Engineer: The target is a gamma-glutamylcyclotransferase family protein from Gammaproteobacteria.

Target sequence: MSDRVFVYGTLRRGEVNHHLMSGAEYCGEHVTLPRYRMIHLGAYPGVVEGGNTAIVGEIYRVNGQQFTQLDRLEDYPRLYNRKLIPTPWGSAWIYTYRGVRNGRPVIPGGDWLGQQRPGPFSLY

Starting minibinder, 76 residues: SERARREAEGLVEFKQIFKDAGLTKKYSDAEITRAFEKYVEFAGPEDDVLPVIRVIAKTEAGRRALITNALTLANQ

In silico complex, binder last:
Amino acid sequence: MSDRVFVYGTLRRGEVNHHLMSGAEYCGEHVTLPRYRMIHLGAYPGVVEGGNTAIVGEIYRVNGQQFTQLDRLEDYPRLYNRKLIPTPWGSAWIYTYRGVRNGRPVIPGGDWLGQQRPGPFSLY
Amino acid sequence: SERARREAEGLVEFKQIFKDAGLTKKYSDAEITRAFEKYVEFAGPEDDVLPVIRVIAKTEAGRRALITNALTLANQ
Repeated sequence: MSDRVFVYGTLRRGEVNHHLMSGAEYCGEHVTLPRYRMIHLGAYPGVVEGGNTAIVGEIYRVNGQQFTQLDRLEDYPRLYNRKLIPTPWGSAWIYTYRGVRNGRPVIPGGDWLGQQRPGPFSLY
Repeated sequence: SERARREAEGLVEFKQIFKDAGLTKKYSDAEITRAFEKYVEFAGPEDDVLPVIRVIAKTEAGRRALITNALTLANQ
């Protein structure tokens, strides 16, 4: 059994947790519908529903073991929930942040990697 | 209509993304237009693609994602 996951933060190519996607089939890059907000949680981002931002990320096909490992990383369902979103490859799971978000910086472009390249404005 | 006007503006900006990426010799105007139309169809009547394009196209990664997403839709 396999599922598609949409990853937008530390699991993306070049990011600290990408090794957890080892062996997963990379499908491609995706821009979500503009129904979210990305918040900066320090070492990683969180996506919440109810905004008007499209989120930039990557689609992978994972097996059941990998999906279980992702649920553990995200502390699903307590810290992050997940839901299906449409993509060009079909439905994929996005992890949505459930924690405290008052006072957290917004990442207005919806792209975690776009904020982390050298430049004075990418972290906020 | 206002939505139709924004979609026409979106198409112009979408074509510019392909032009700036050097892709207008690889993809015809008709192919780029079809990819945009499929992206609009994917977004549906409730979501306006113009603001998304303007925000996402500010970075190389965003431009690449828009191109990839739309071309994948066009091949469905």

Where is the site?

Analyst: It spans target strand residues E29, H30, V31, A54, V56 and P86, and loops including T32 to R35 and T87 to W89. The binder meets it with helices 2, 3 and 4 and nearby loops. All structures and binding outcomes here come from computation, with nothing measured.

Engineer: What does R34Y + D47N do to the starting design?

Analyst: The pair is predicted to boost binding and becomes the current lead. Binder position 34, in helix 2, has no stable target contact before or after. In a binder loop, N47 stays against target P34 and replaces the aspartate's salt bridge to target R35 with a hydrogen bond. A neutral partner for R35 appears acceptable, but neither edit can take the credit alone.

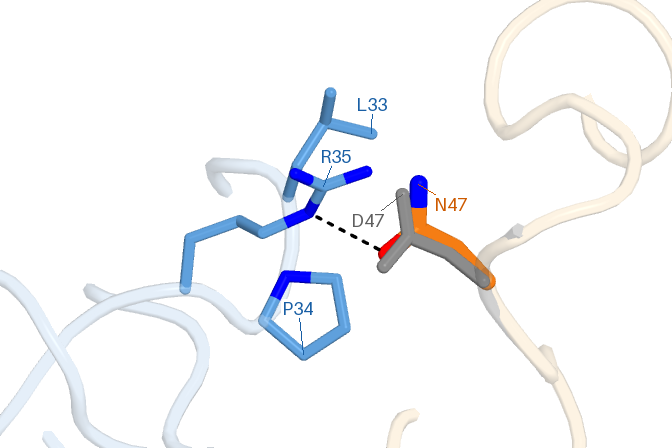
D47N beside target L33, P34 and R35, with the old side chain gray, the new one orange and target residues blue. The close-ups each come from a single predicted structure, whose polar contacts are dashed; only those that persist from model to model count as bonds in the text.

Engineer: What about R64Y in helix 4?

Analyst: It is predicted to diminish binding sharply. Binder R64 forms a salt bridge with target E29, whereas tyrosine only rests against E29 and L123. The binder gains contacts around target L123 and Y124 but loses others, including its T59 hydrogen bond to target D111. Losing the charge pair probably costs more than the new packing returns.

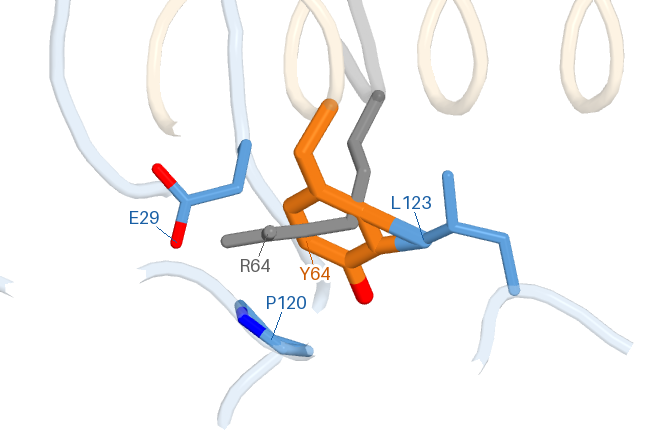
R64Y with target E29, P120 and L123.

Engineer: And V55A in helix 3?

Analyst: That edit is predicted to be deleterious. Binder V55 lies against target G109, while alanine makes no lasting contact. Its single methyl group is probably too short to reach the surface.

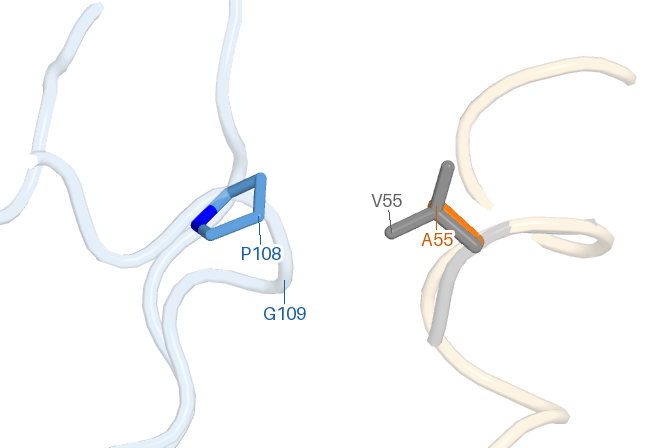
V55A near target P108 and G109.

Engineer: How does G10A fare in helix 1?

Analyst: It is predicted to be neutral, so the current lead stays. Alanine generally suits helices better than glycine, but neither engages the target here. Binder A65 picks up target V31 without apparent benefit.

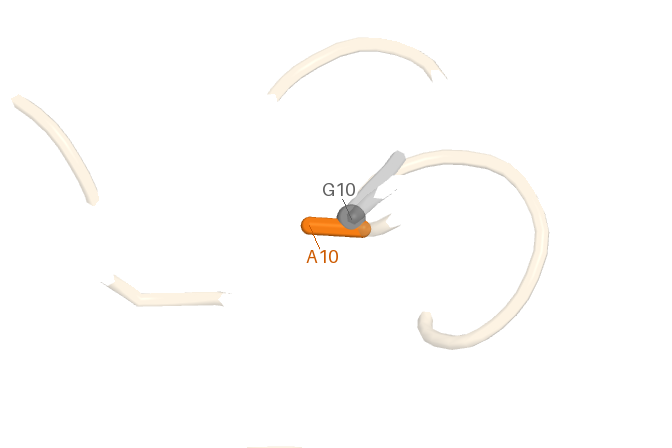
G10A, with no target residue near enough to draw.

Engineer: What happens with V52I in helix 3?

Analyst: A large boost in binding is predicted, making this the current lead, with R34Y + D47N retained. Binder V52 contacts target P34 and A54; isoleucine sits against L33 and P34 instead. Its extra carbon may fit that nonpolar patch better.

The surroundings also shift. Binder V55 gains target P34, binder A61 gains target V56, and binder A65 gains target V31. Meanwhile binder F42 leaves target H30 and L33, and binder N47 leaves target P34. The benefit may therefore reflect how the whole binder settles.

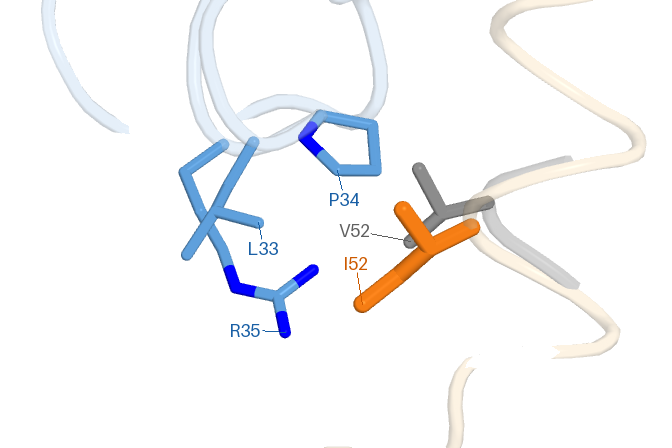
V52I with target L33, P34 and R35, the old binder superimposed on the new pose.

Engineer: What about L66N + N69G, both in helix 4?

Analyst: Together they are predicted to be strongly deleterious, with no reliable binding pose. In the current lead, binder L66 only grazes target V31. Binder N69, however, hydrogen-bonds to target H30 and the backbone of E29 and V31, and nestles against H30 and P88. Glycine has no side chain to do this and can weaken a helix. That is a plausible cause, though L66N may contribute.

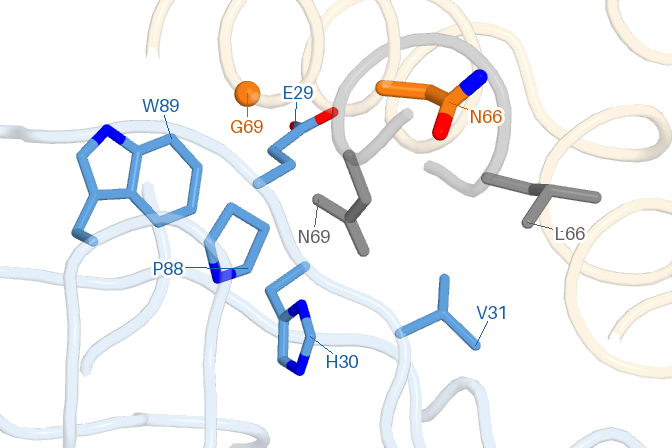
N69G and L66N with target E29, H30, V31, P88 and W89.

Engineer: How does N47M + A61F compare?

Analyst: Predicted binding diminishes greatly. Methionine cannot keep binder N47's hydrogen bond and merely brushes target R35. In helix 4, binder A61 fits against target V56, but phenylalanine loses that contact and only skims target D111. Binder F42 regains target L33, while binder A65 loses target H30. The missing hydrogen bond, an oversized ring, or both could be responsible.

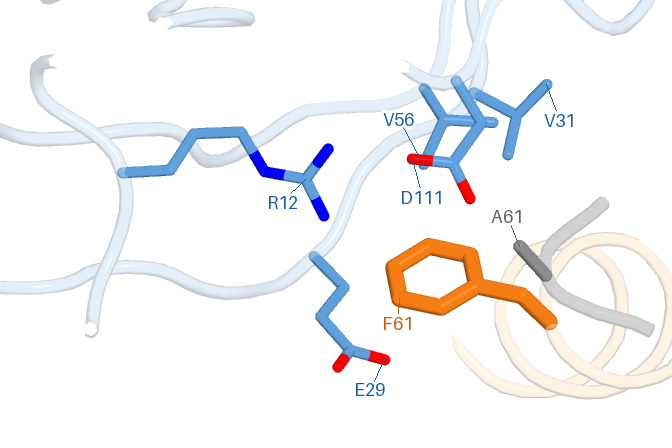
A61F among target R12, E29, V31, V56 and D111.

Engineer: And Y39H + G62P?

Analyst: This design is predicted to be highly deleterious, and its placement on the target is uncertain. Beforehand, binder Y39 in helix 2 lightly touches target L33, as binder G62 in helix 4 does target V31 and V56. Such faint contacts explain little. Proline may distort the helix, since it lacks a backbone amide hydrogen, but its effect cannot be separated from the histidine's.

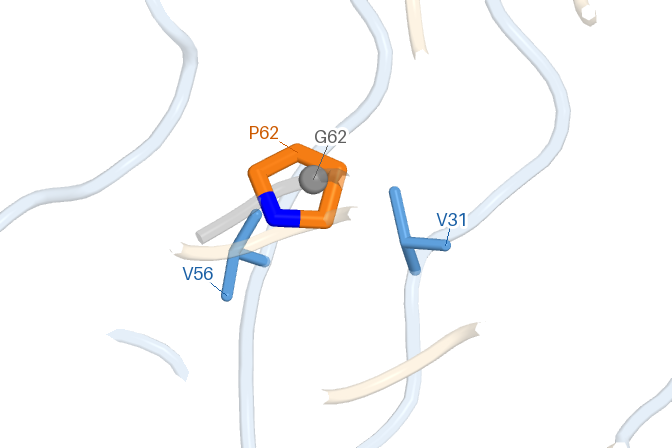
G62P near target V31 and V56, the variant overlaid on the earlier pose.

Engineer: What comes of I56L + Q76W?

Analyst: They are predicted to diminish binding severely, leaving no trustworthy pose. Binder I56 in helix 3 rests on target V31, and the binder's terminal Q76 hydrogen-bonds to the backbone of target P88. Leucine branches differently from isoleucine, and tryptophan replaces a flexible amide with a bulky ring. Either could spoil the fit.

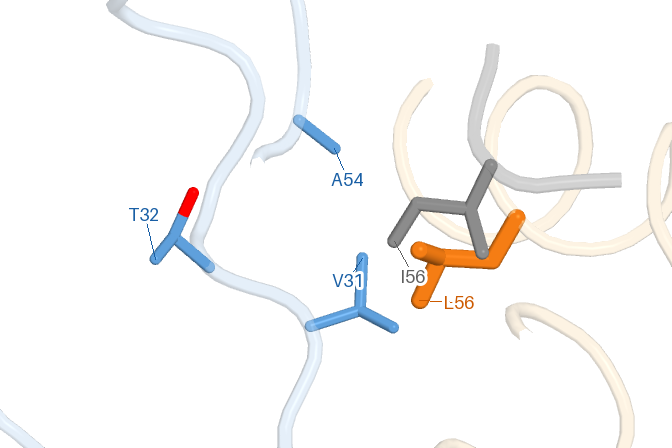
I56L with target V31, T32 and A54.

Engineer: What does T68V do in helix 4?

Analyst: Its predicted effect is neutral, and it is not carried forward. Both side chains make only glancing contact with target E29 and W89, so the threonine hydroxyl seems dispensable. Binder R64 adds some packing against target E29, to no clear advantage.

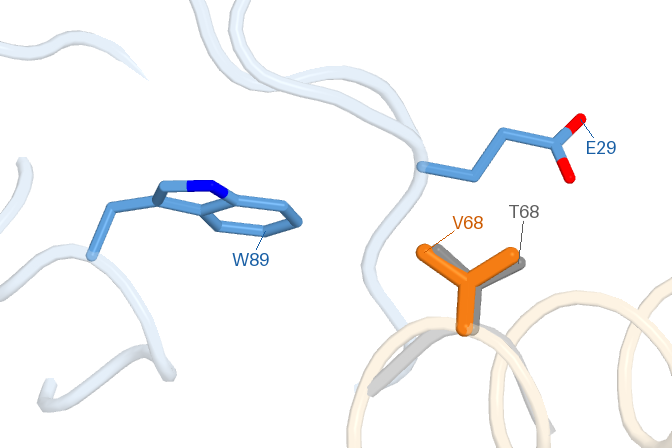
T68V beside target E29 and W89.

Engineer: What about I52R?

Analyst: The edit is predicted to be very deleterious, with no dependable pose. Binder I52 supplies a compact hydrocarbon surface to target L33 and P34. Arginine is long and charged, so it probably suits that patch poorly, and nearby target R35 may repel it.

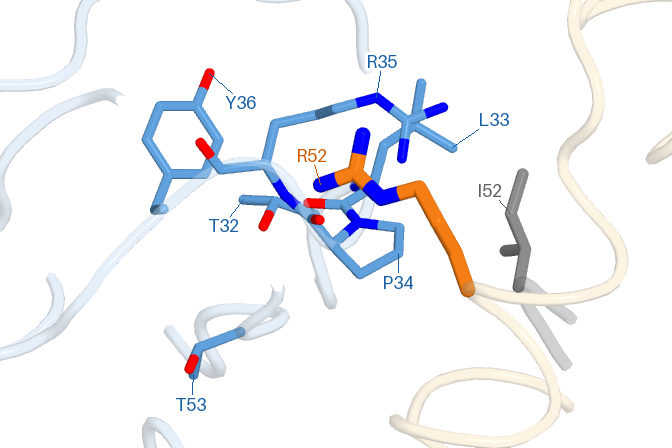
I52R with target L33, P34, R35 and their neighbors, the variant overlaid on the earlier pose.

Engineer: And I52L + L66I?

Analyst: Binding is predicted to diminish substantially. Binder L52 still contacts target L33 and P34, while binder I66 loses the faint touch on target V31. Binder V55 also parts from target P34, and binder A61 from target V56, reversing contacts that arrive with V52I. Side-chain shape at binder position 52 may matter beyond hydrophobicity, although L66I could share the blame.

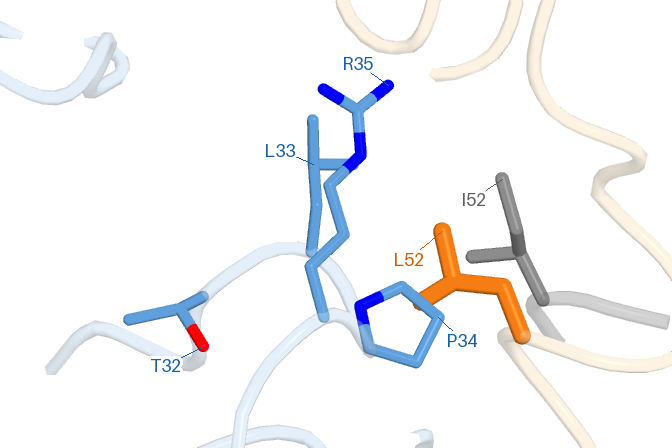
I52L with target T32, L33, P34 and R35.

Engineer: How does F42Y in helix 2 turn out?

Analyst: It is predicted to leave binding about unchanged, so the current lead stands. Binder F42 lies across target P86, T87 and P88. Tyrosine keeps P86 and T87 and adds a hydrogen bond to the P86 backbone, but loses P88. The gain and loss may cancel.

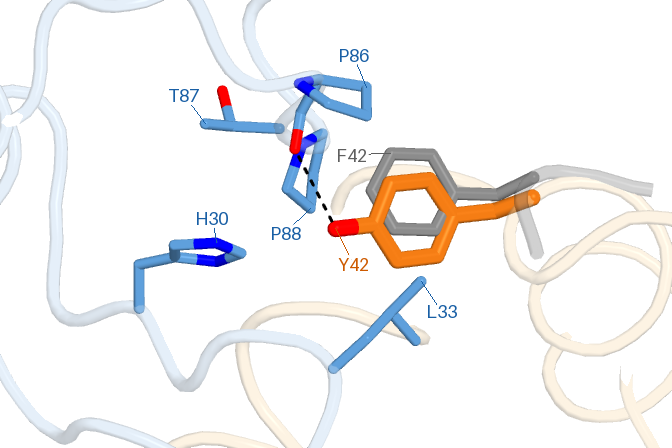
F42Y with target H30, L33, P86, T87 and P88.

Engineer: What about F42H + Q76L?

Analyst: A strongly deleterious effect is predicted, and no convincing pose emerges. Histidine offers target P86 to P88 a smaller, more polar ring than binder F42 does. Leucine's side chain cannot reproduce binder Q76's hydrogen bond to the target P88 backbone. Both edits affect the same stretch, and their shares are unresolved.

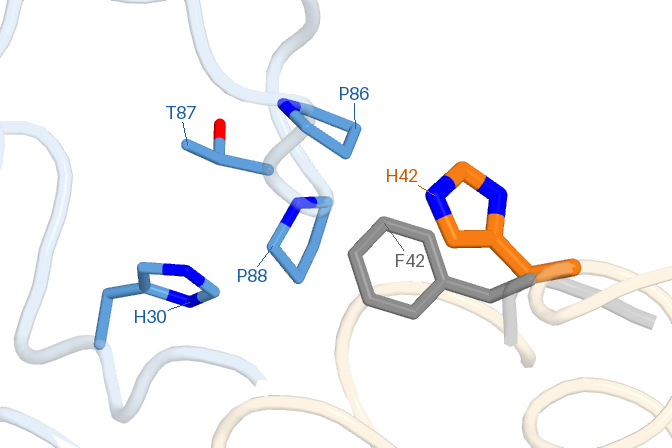
F42H with target H30, P86, T87 and P88, the variant overlaid on the earlier pose.

Engineer: And L66F + N69D?

Analyst: This pair is predicted to diminish binding drastically, with the pose left in doubt. Aspartate resembles binder N69 in shape, but lacks its amide hydrogen-bond donor and brings negative charge near target E29. Phenylalanine adds bulk where binder L66 just brushes target V31. As with glycine, disrupting the N69 network is a reasonable explanation, but position 66 changes in both designs.

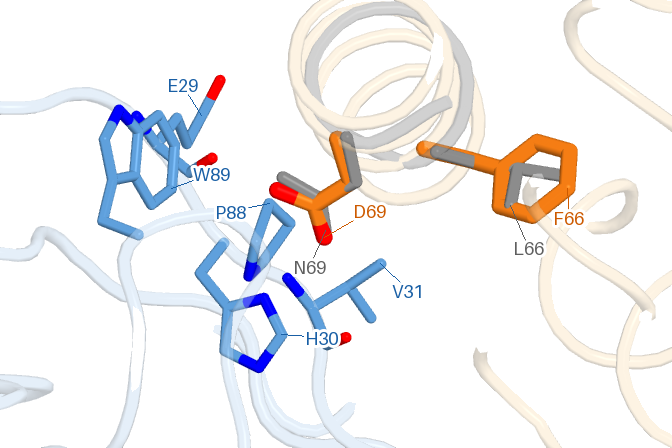
N69D and L66F with target E29, H30, V31, P88 and W89, the variant overlaid on the earlier pose.

Engineer: What does V55N + A65I do?

Analyst: The combination is predicted to be neutral and is not kept. Binder N55 preserves valine's contact with target P34 and adds a hydrogen bond to the backbone of target N52. In helix 4, binder I65 keeps alanine's contacts with target E29, H30 and V31 and also reaches V56. Binder F42 gains target H30, but binder A61 loses target V56 and binder N69 no longer packs against H30. Contacts seem to be redistributed, and the two edits could also offset each other.

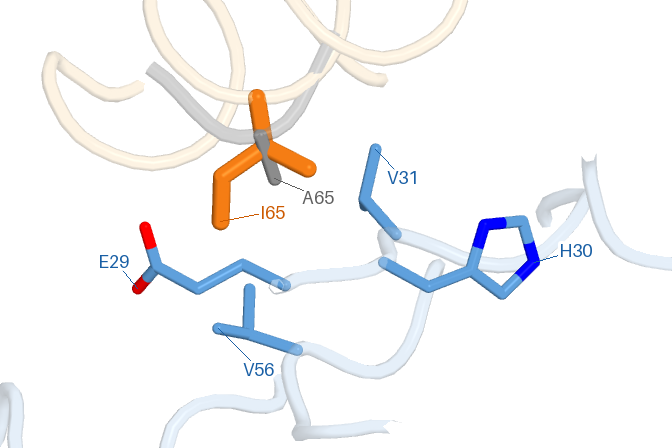
A65I with target E29, H30, V31 and V56.

Engineer: Which design is best overall?

Analyst: The one carrying R34Y + D47N + V52I. It is predicted to boost binding greatly over the start, and its interface is modelled with confidence.

Final sequence: SERARREAEGLVEFKQIFKDAGLTKKYSDAEITYAFEKYVEFAGPENDVLPIIRVIAKTEAGRRALITNALTLANQ

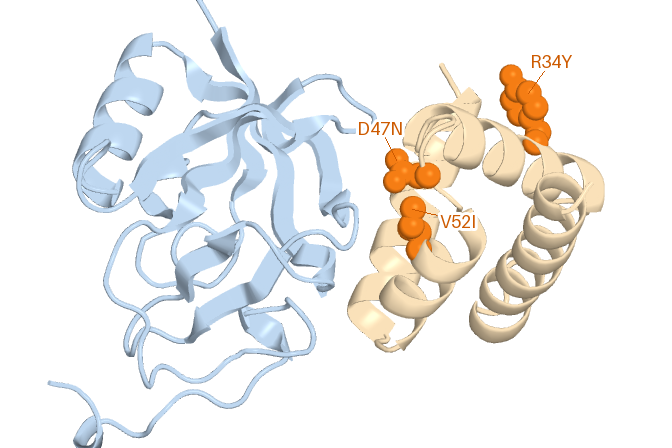
The whole final complex, with the target pale blue, the binder pale orange and side chains that differ from the start as orange spheres.

Engineer: So what does this target want from a binder?

Analyst: The predictions favor close nonpolar packing flanked by specific polar contacts. The clearest preferences are isoleucine at binder position 52, against target L33 and P34, and arginine at binder position 64, paired with target E29. Binder position 42 accepts phenylalanine or tyrosine against target P86 and T87. Binder position 55 seems to need more reach than alanine offers.

Evidence from paired edits is less direct, but favors keeping binder N69 for the target's E29 to V31 strand, binder N47 for target R35, and binder Q76 for the target P88 backbone. The same holds for binder I56 against target V31 and the small binder A61 against target V56. Binder A65 also covers the strand, while binder T72 and L73, never varied, cover target P88.

The predictions argue against arginine at binder position 52 and tyrosine at 64 and, more tentatively, against proline at 62, bulk at 61 and removing the amide at 69. Even a swap between leucine and isoleucine deserves caution here, and added contacts alone do not ensure stronger predicted binding.